Mutating a minibinder against a bacterial integrase

Our starting design was a 93-residue minibinder, modelled with its first helix, its second strand and a loop resting against a bacterial integrase. All the structures and binding effects here came from computation, and none was measured.

Target sequence: MIDHESQFLDFIVHRGVGSKDVVASSPVSYISYLNSVAKLIGRDITPALLRNESDVLKIARCISGKRKPKTIQNYCTAMRQYADMVAAKGL

Starting binder: QIVVNMTVKSPMKPGIDLNDPDALFDLLKLMKKNMKKDPEVKRILKERGFKFKKVLVYSVTQDGDTYRFSAAVVKPKTGERLMFLVIMTIIKQ

The predicted pose of the binder on its target:
């Protein structure tokens, strides 16, 4: 499960606007990637889990070898977006 | 909301697993590729002053070989959105 899922979707939608568009994937893809991570680690996606880049990399290492490197990269991109929301919203 | 119907020839993929993120990503690429070249989409975007640059897909549902995408074509600088329901039927090639 993804905690704050609706807020995350809103965050992603608004980030894809302006001169600095940091959104590379559709919202539905990011949700799918985060759900896959939650299933792999057996834990919900929460602000406490994904506070910053260090947390993202720690999880990436934990699931390394369970998926192809390209898939891990996609998961990391989604996790970074979530962590960015956590930081931006002070969650 | 603007409804667009597309029929797309593709290598056979009965029952694309929407829970598989890689399969979902490929499906979105297929949809966007065909949406971009669709004459009706081109006409509508021209009429409304949009270009096919940024497309955000919010959801996908599946009914057999037919996929329904809730999507927006977005003006990157302003955030203005033109909302589409894209109905794509895949025909085995």
């Amino acid at each position: 499960m993804i905690d704050h899922e609706s807020q995350f979707l809103d965050f992603i939608v608004h980030r894809g606007v302006g001169s600095k568009d940091v959104v590379a994937s559709s919202p539905v893809s990011y949700i799918s990637y985060l759900n896959s991570v939650a299933k792999l680690i057996g834990r919900d996606i929460t602000p406490a889990l994904l506070r910053n880049e260090s947390d993202v990399l720690k999880i990436a290492r934990c699931i390394s070898g369970k998926r192809k490197p390209k898939t891990i990269q996609n998961y990391c991109t989604a996790m970074r977006q979530y962590a960015d929301m956590v930081a931006a919203k002070g969650l | 909301q603007i409804v667009v119907n597309m029929t797309v020839k593709s290598p056979m993929k009965p029952g694309i697993d929407l829970n598989d993120p890689d399969a979902l990503f490929d499906l979105l690429k297929l949809m966007k590729k065909n949406m971009k070249k669709d004459p009706e989409v081109k006409r509508i975007l021209k009429e409304r002053g949009f270009k096919f640059k940024k497309v955000l897909v919010y959801s996908v549902t599946q009914d057999g070989d037919t996929y329904r995408f809730s999507a927006a074509v977005v003006k990157p600088k302003t955030g203005e959105r033109l909302m589409f329901l894209v109905i794509m039927t895949i025909i085995k090639q």

From the binder's first helix, P21 lay against target S32 and Y33, while L24 and L28 met target V28. On the second strand, V57 touched target V28 and hydrogen-bonded through its backbone to target S26 and V28. Beside it, L56 rested on target P27, Y58 spanned target V13 and P27, and K54 formed a salt bridge with target D21. In the loop, P76 shared a backbone hydrogen bond with target G18.

Each mutant was built on the running best and compared with it. Residues belong to the binder unless marked as the target's.

Mutant 1. If D22K and Y58F were made together, binding would probably be compromised. D22, on the first helix, had grazed target T71, and Y58 had covered target V13 and P27. The mutant could not be placed reliably, so we could not tell whether the reversed charge or the missing hydroxyl mattered. We kept neither.

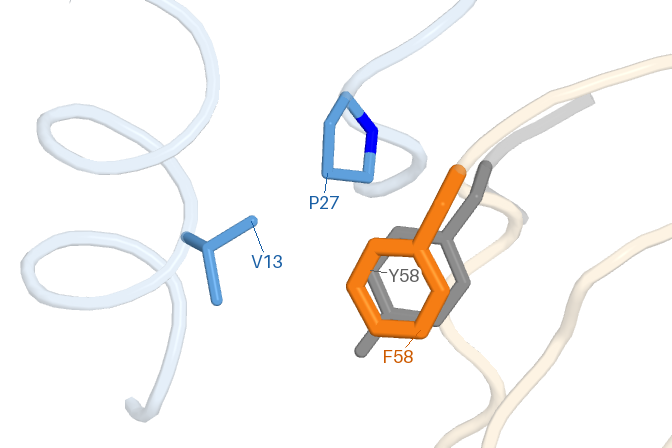
Y58F beside target V13 and P27, with the old side chain gray, the new one orange and target residues blue. Throughout, dashed lines are the polar contacts of just the one model drawn; the text goes by what most predictions agree on, which may be fewer bonds.

Mutant 2. Computationally, the binder carrying K36E bound comparably to the running best. Neither side chain at this first-helix position held a contact with the target, which may be why the charge reversal mattered little. K54 lost some contact with target D21, and we retained K36.

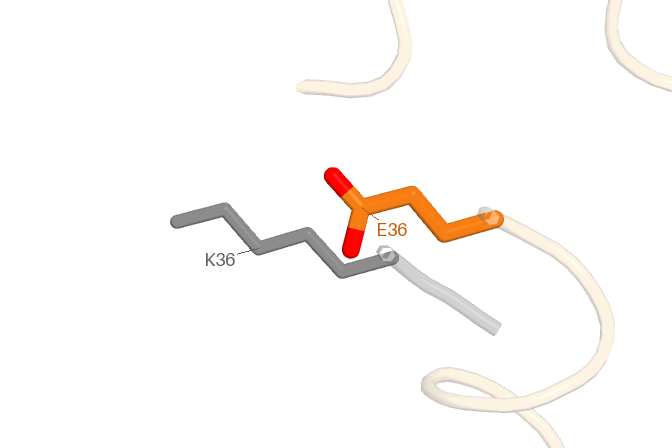
K36E, with no target residue close enough to draw.

Mutant 3. Y58L with P76Q gave essentially no change in predicted affinity. The smaller leucine kept target P27 but lost target V13, which neighbouring L56 picked up, perhaps in compensation. Q76 preserved the bond to target G18, which needed only backbone atoms. The starting design stayed.

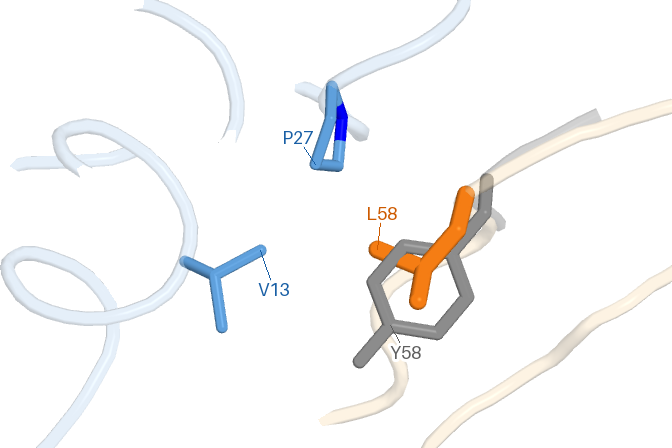
Y58L beside target V13 and P27.

Mutant 4. With F25N and P76M, predicted binding went up. On the first helix, F25 had only brushed target Y33, whereas asparagine hydrogen-bonded to target S29 and Y33. A small amide plausibly suited those hydroxyls better than a phenyl ring. M76 reached target D21, though the backbone bond to target G18 was absent in this model. Either mutation could have helped, and both went forward.

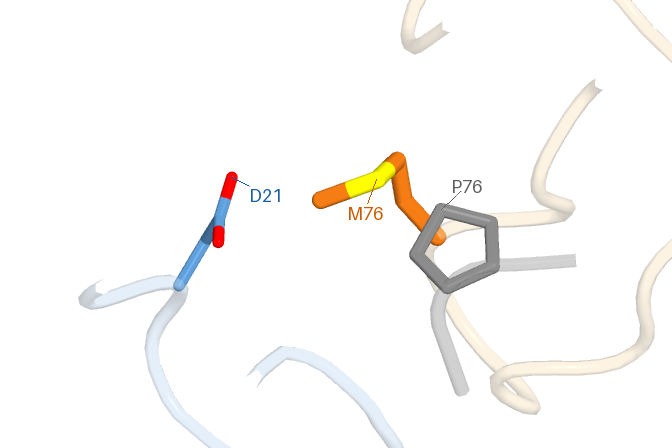
P76M beside target D21.

Mutant 5. If S70D were made, binding would probably be untouched. Neither serine nor aspartate at this third-strand position engaged the target. V74 gained contact with target V17 to no evident benefit, and we left the mutation behind.

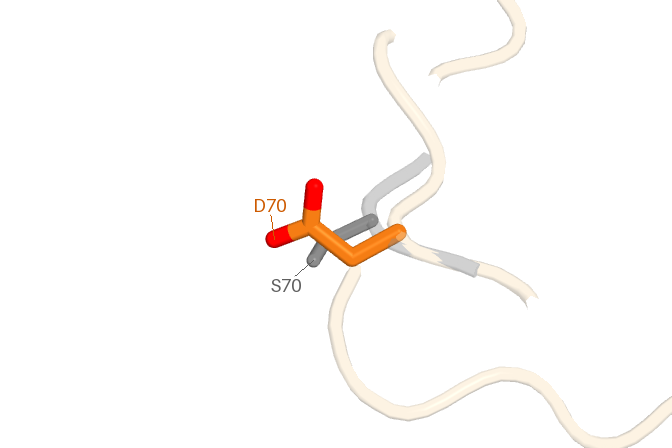
S70D, with no target residue near enough to show.

Mutant 6. Computationally, the binder carrying P21G and G79K bound less well than the running best. Glycine gave up the proline ring's contact with target S32 and Y33, although the backbone at and just before it found hydrogen bonds to target S32 and S36. On the fourth strand, K79 leaned on target V17, while M76 lost target D21. Losing the rigid ring may have been costly, but the mutations were not separated. Both were dropped.

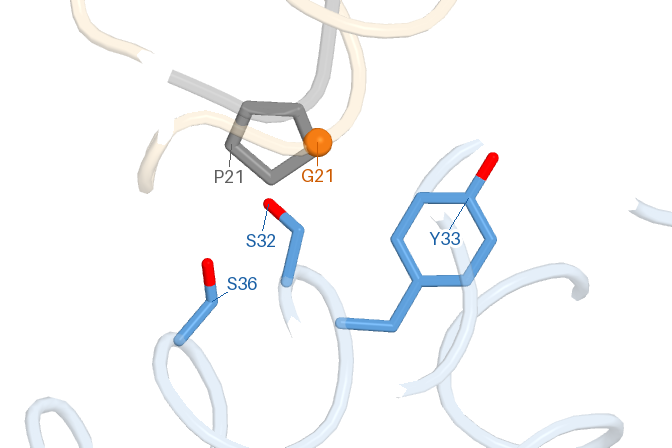
P21G beside target S32, Y33 and S36.

Mutant 7. S70N with A71V produced a gain in predicted affinity. Neither third-strand position held a target contact before or after. Elsewhere, M76 gained target G16 and V17, and Y58 lost target P27. Valine favors strands and might have steadied the sheet leading into the loop, but the contacts offered no direct explanation. The pair joined the running best.

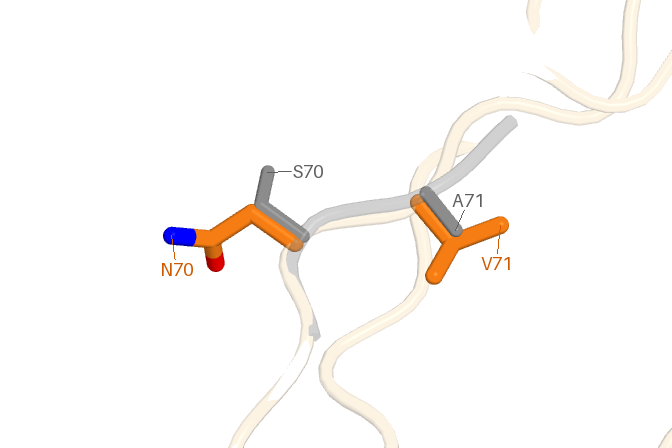
S70N and A71V, with no target residue close enough to draw.

Mutant 8. With V57M and K77I, predicted binding fell sharply. M57 kept the backbone hydrogen bonds, but its side chain lay against target S26 and no longer target V28. In the loop, I77 lost lysine's faint contact with target G18, and M76 let go of target G16 and V17. A longer side chain may have fitted poorly where the backbones met, though K77I could also have contributed. We kept neither.

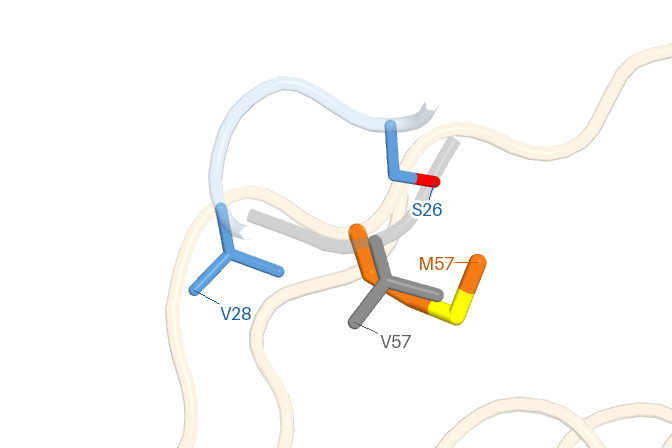
V57M beside target S26 and V28.

Mutant 9. If L24E, M76H and R81T were made, binding would probably be severely compromised. L24 had covered target V28, and M76 had lain along target G16, V17 and D21, its backbone bonded to target G18. R81, on the fourth strand, had skimmed target V13 and H14. No dependable pose emerged. A charge against a valine was one plausible cause, but no mutation was isolated, and all were discarded.

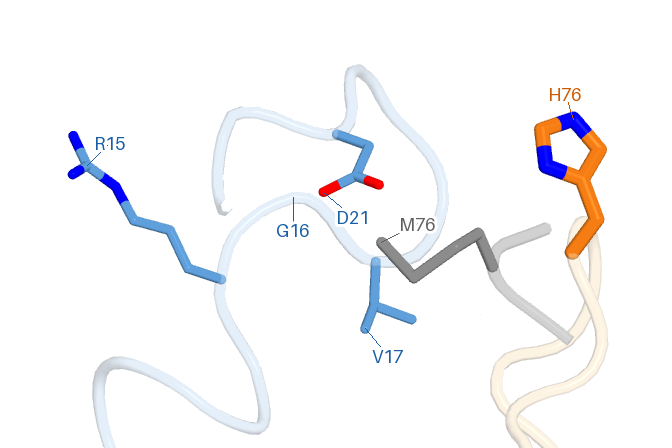
M76H laid onto the earlier design's pose, beside target R15, G16, V17 and D21.

Mutant 10. Computationally, the binder carrying P21Q bound far less well than the running best. Glutamine still touched target Y33 and added hydrogen bonds to target S32 and S36. However, L24 lost target V28, and K54 lost its hydrogen bond to the target V23 backbone and some contact with target D21. As with glycine, new local bonds came with losses elsewhere, suggesting that proline helped seat the helix. P21 stayed.

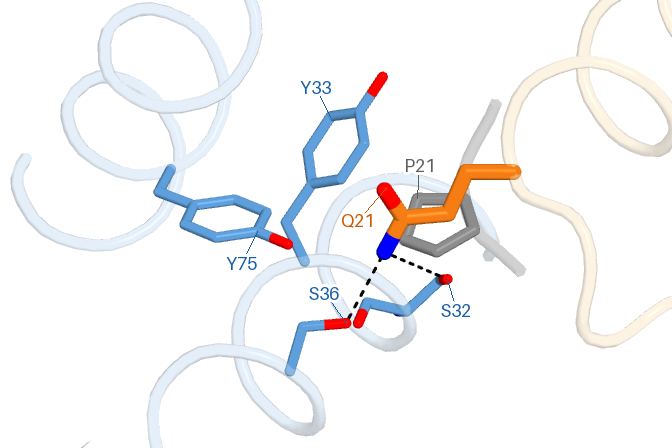
P21Q beside target S32, Y33, S36 and Y75.

Mutant 11. L28V raised the predicted affinity. Leucine had pressed against target V28, while the shorter valine only skimmed target S26, V28 and S29. Further along the helix, D22 now hydrogen-bonded to target Y33 and T71. N25 lost its bond to target Y33, K54 its bond to target V23, and M76 its contact with target V17. Trimming the side chain may have let the helix settle more favorably, and we carried it forward.

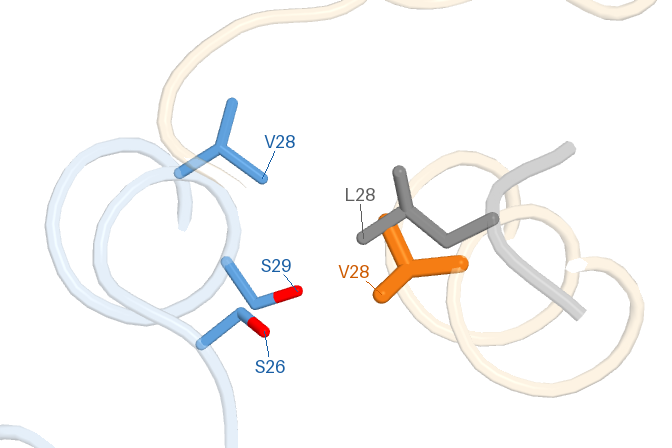
Binder L28V beside target S26, V28 and S29.

Mutant 12. With V57L, predicted binding dropped steeply. V57 had nestled against target S26 and V28, its backbone bonded to both, but the leucine mutant had no reliable placement. Together with the methionine mutant, this suggested that the site needed a short, beta-branched side chain that favors a strand. Valine remained.

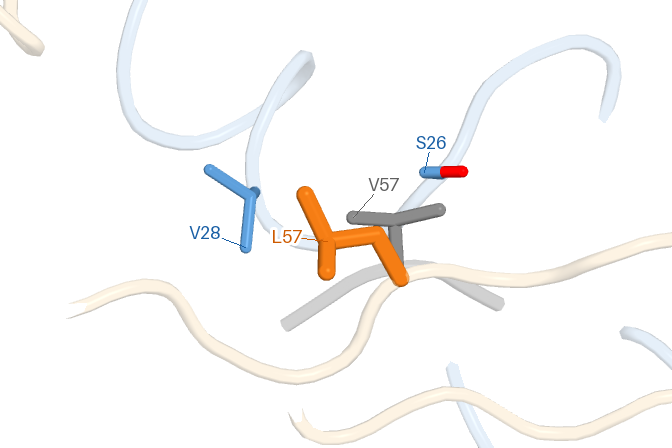
V57L beside target S26 and V28.

Mutant 13. If K32L were made, binding would probably be much the same. K32, on the first helix, had hydrogen-bonded to target S26, which leucine merely grazed. That bond was apparently dispensable, perhaps because water competes well for a flexible lysine. The running best was unchanged.

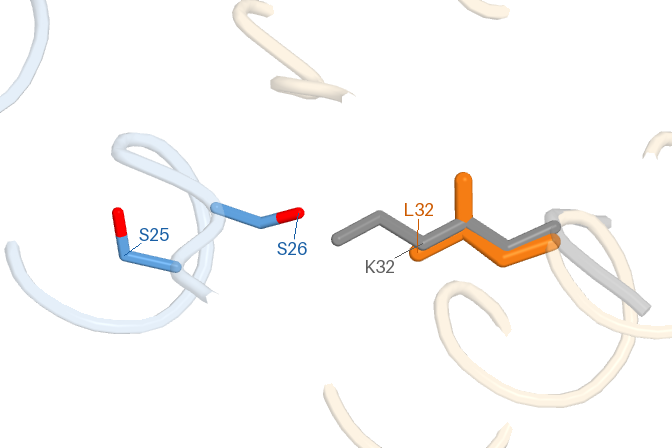
K32L beside target S25 and S26.

Mutant 14. Computationally, the binder carrying N25K and G79N bound much more poorly than the running best. N25 had hydrogen-bonded to target S29 and rested on target Y33, while G79 had lain lightly against target V17. The mutant could not be positioned with confidence. Lysine may have been too long for the asparagine's niche, or the turn out of the loop may have needed glycine. Both mutations were dropped.

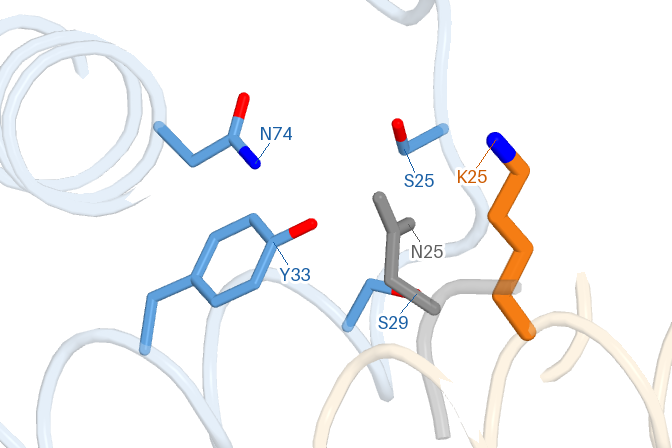
N25K beside target S25, S29, Y33 and N74.

Mutant 15. D38S, K42R and Y58H together brought a gain in predicted affinity. Position 38, in a loop, and position 42, on the second helix, stayed clear of the target. Y58 had been touching target V13, whereas H58 rested on target P27, and D22 gained a hydrogen bond to target N74. Aromatic rings often sit well against proline, making histidine a plausible contributor, though it was never tested alone. All three went forward.

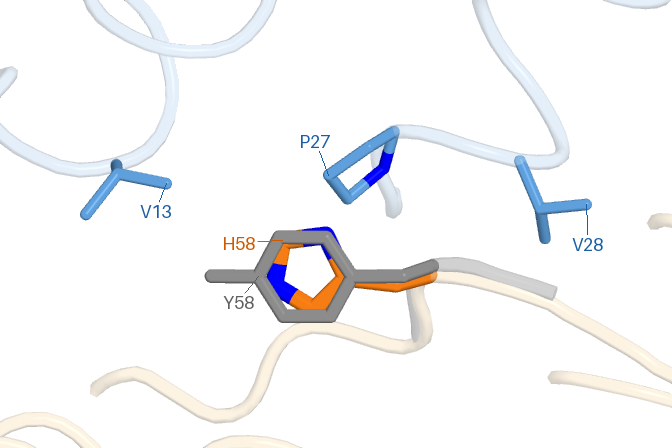
Y58H beside target V13, P27 and V28.

Mutant 16. With L56G and V60T, predicted binding fell a long way. On the second strand, L56 had covered a hydrophobic patch formed by target I12, V13 and P27, while V60 had just reached target V28. No trustworthy pose was found. Glycine would uncover that patch and loosen the strand, so it was the likelier cause, though not an isolated one. We kept neither.

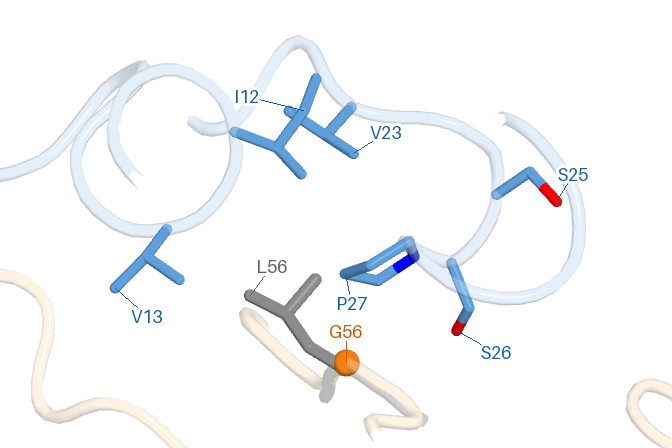
L56G laid onto the earlier design's pose, beside target I12, V13, V23, S25, S26 and P27.

Mutant 17. If T78F were made, binding would probably be weakened. T78, in the loop, had brushed target V17, but the larger ring found no lasting partner. P21 gained target S36, while D22 lost its bond to target N74 and K54 lost target V13 and its bond to the target I12 backbone. The added bulk may have shifted the binder. We retained threonine.

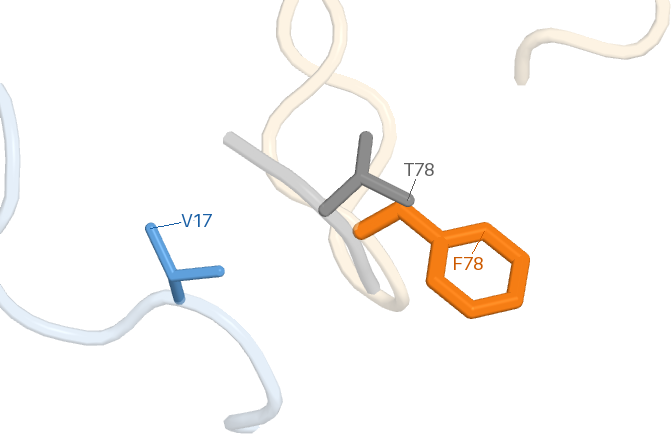
T78F beside target V17.

The overall best was therefore mutant 15, which carried F25N, L28V, D38S, K42R, Y58H, S70N, A71V and P76M. It had a confidently modelled interface and was predicted to bind far better than the starting design.

Final binder: QIVVNMTVKSPMKPGIDLNDPDALNDLVKLMKKNMKKSPEVRRILKERGFKFKKVLVHSVTQDGDTYRFNVAVVKMKTGERLMFLVIMTIIKQ

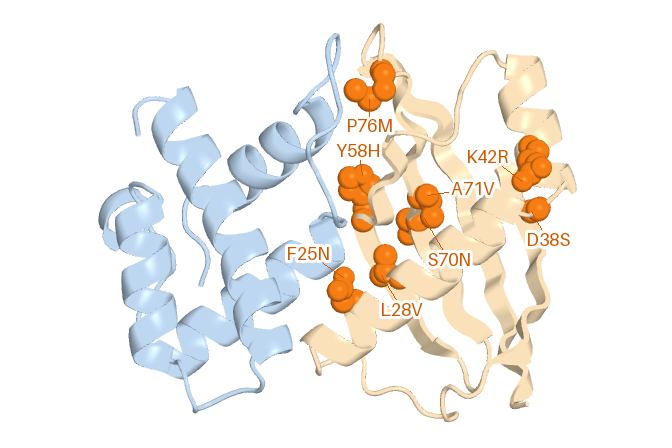
The final complex, with the target pale blue, the binder pale orange and side chains that differ from the start as orange spheres.

So what did this target want? Along the second strand, the predictions favored valine at 57, its backbone bonded to target S26 and V28, and leucine at 56 over target I12, V13 and P27. Position 58 was more permissive, with histidine against target P27 in the best design. K54 supplied a positive charge for target D21. In the loop, the favored design laid methionine at 76 along target G16, K20 and D21, with a backbone bond to target G18.

On the first helix, the predictions favored proline at 21 against target S32 and Y33, and valine over leucine at 28. The best design also had leucine at 24 on target V28, and short polar side chains facing polar partners: D22 for target Y33, T71 and N74, and N25 for target S25 and S29.

The predictions argued most directly against replacing P21 with glutamine, lengthening V57 or putting a bulky ring at 78. Less certainly, because these mutations came in combinations, they disfavored lysine at 22 or 25, an acid at 24, stripping the side chain from 56, and replacing G79.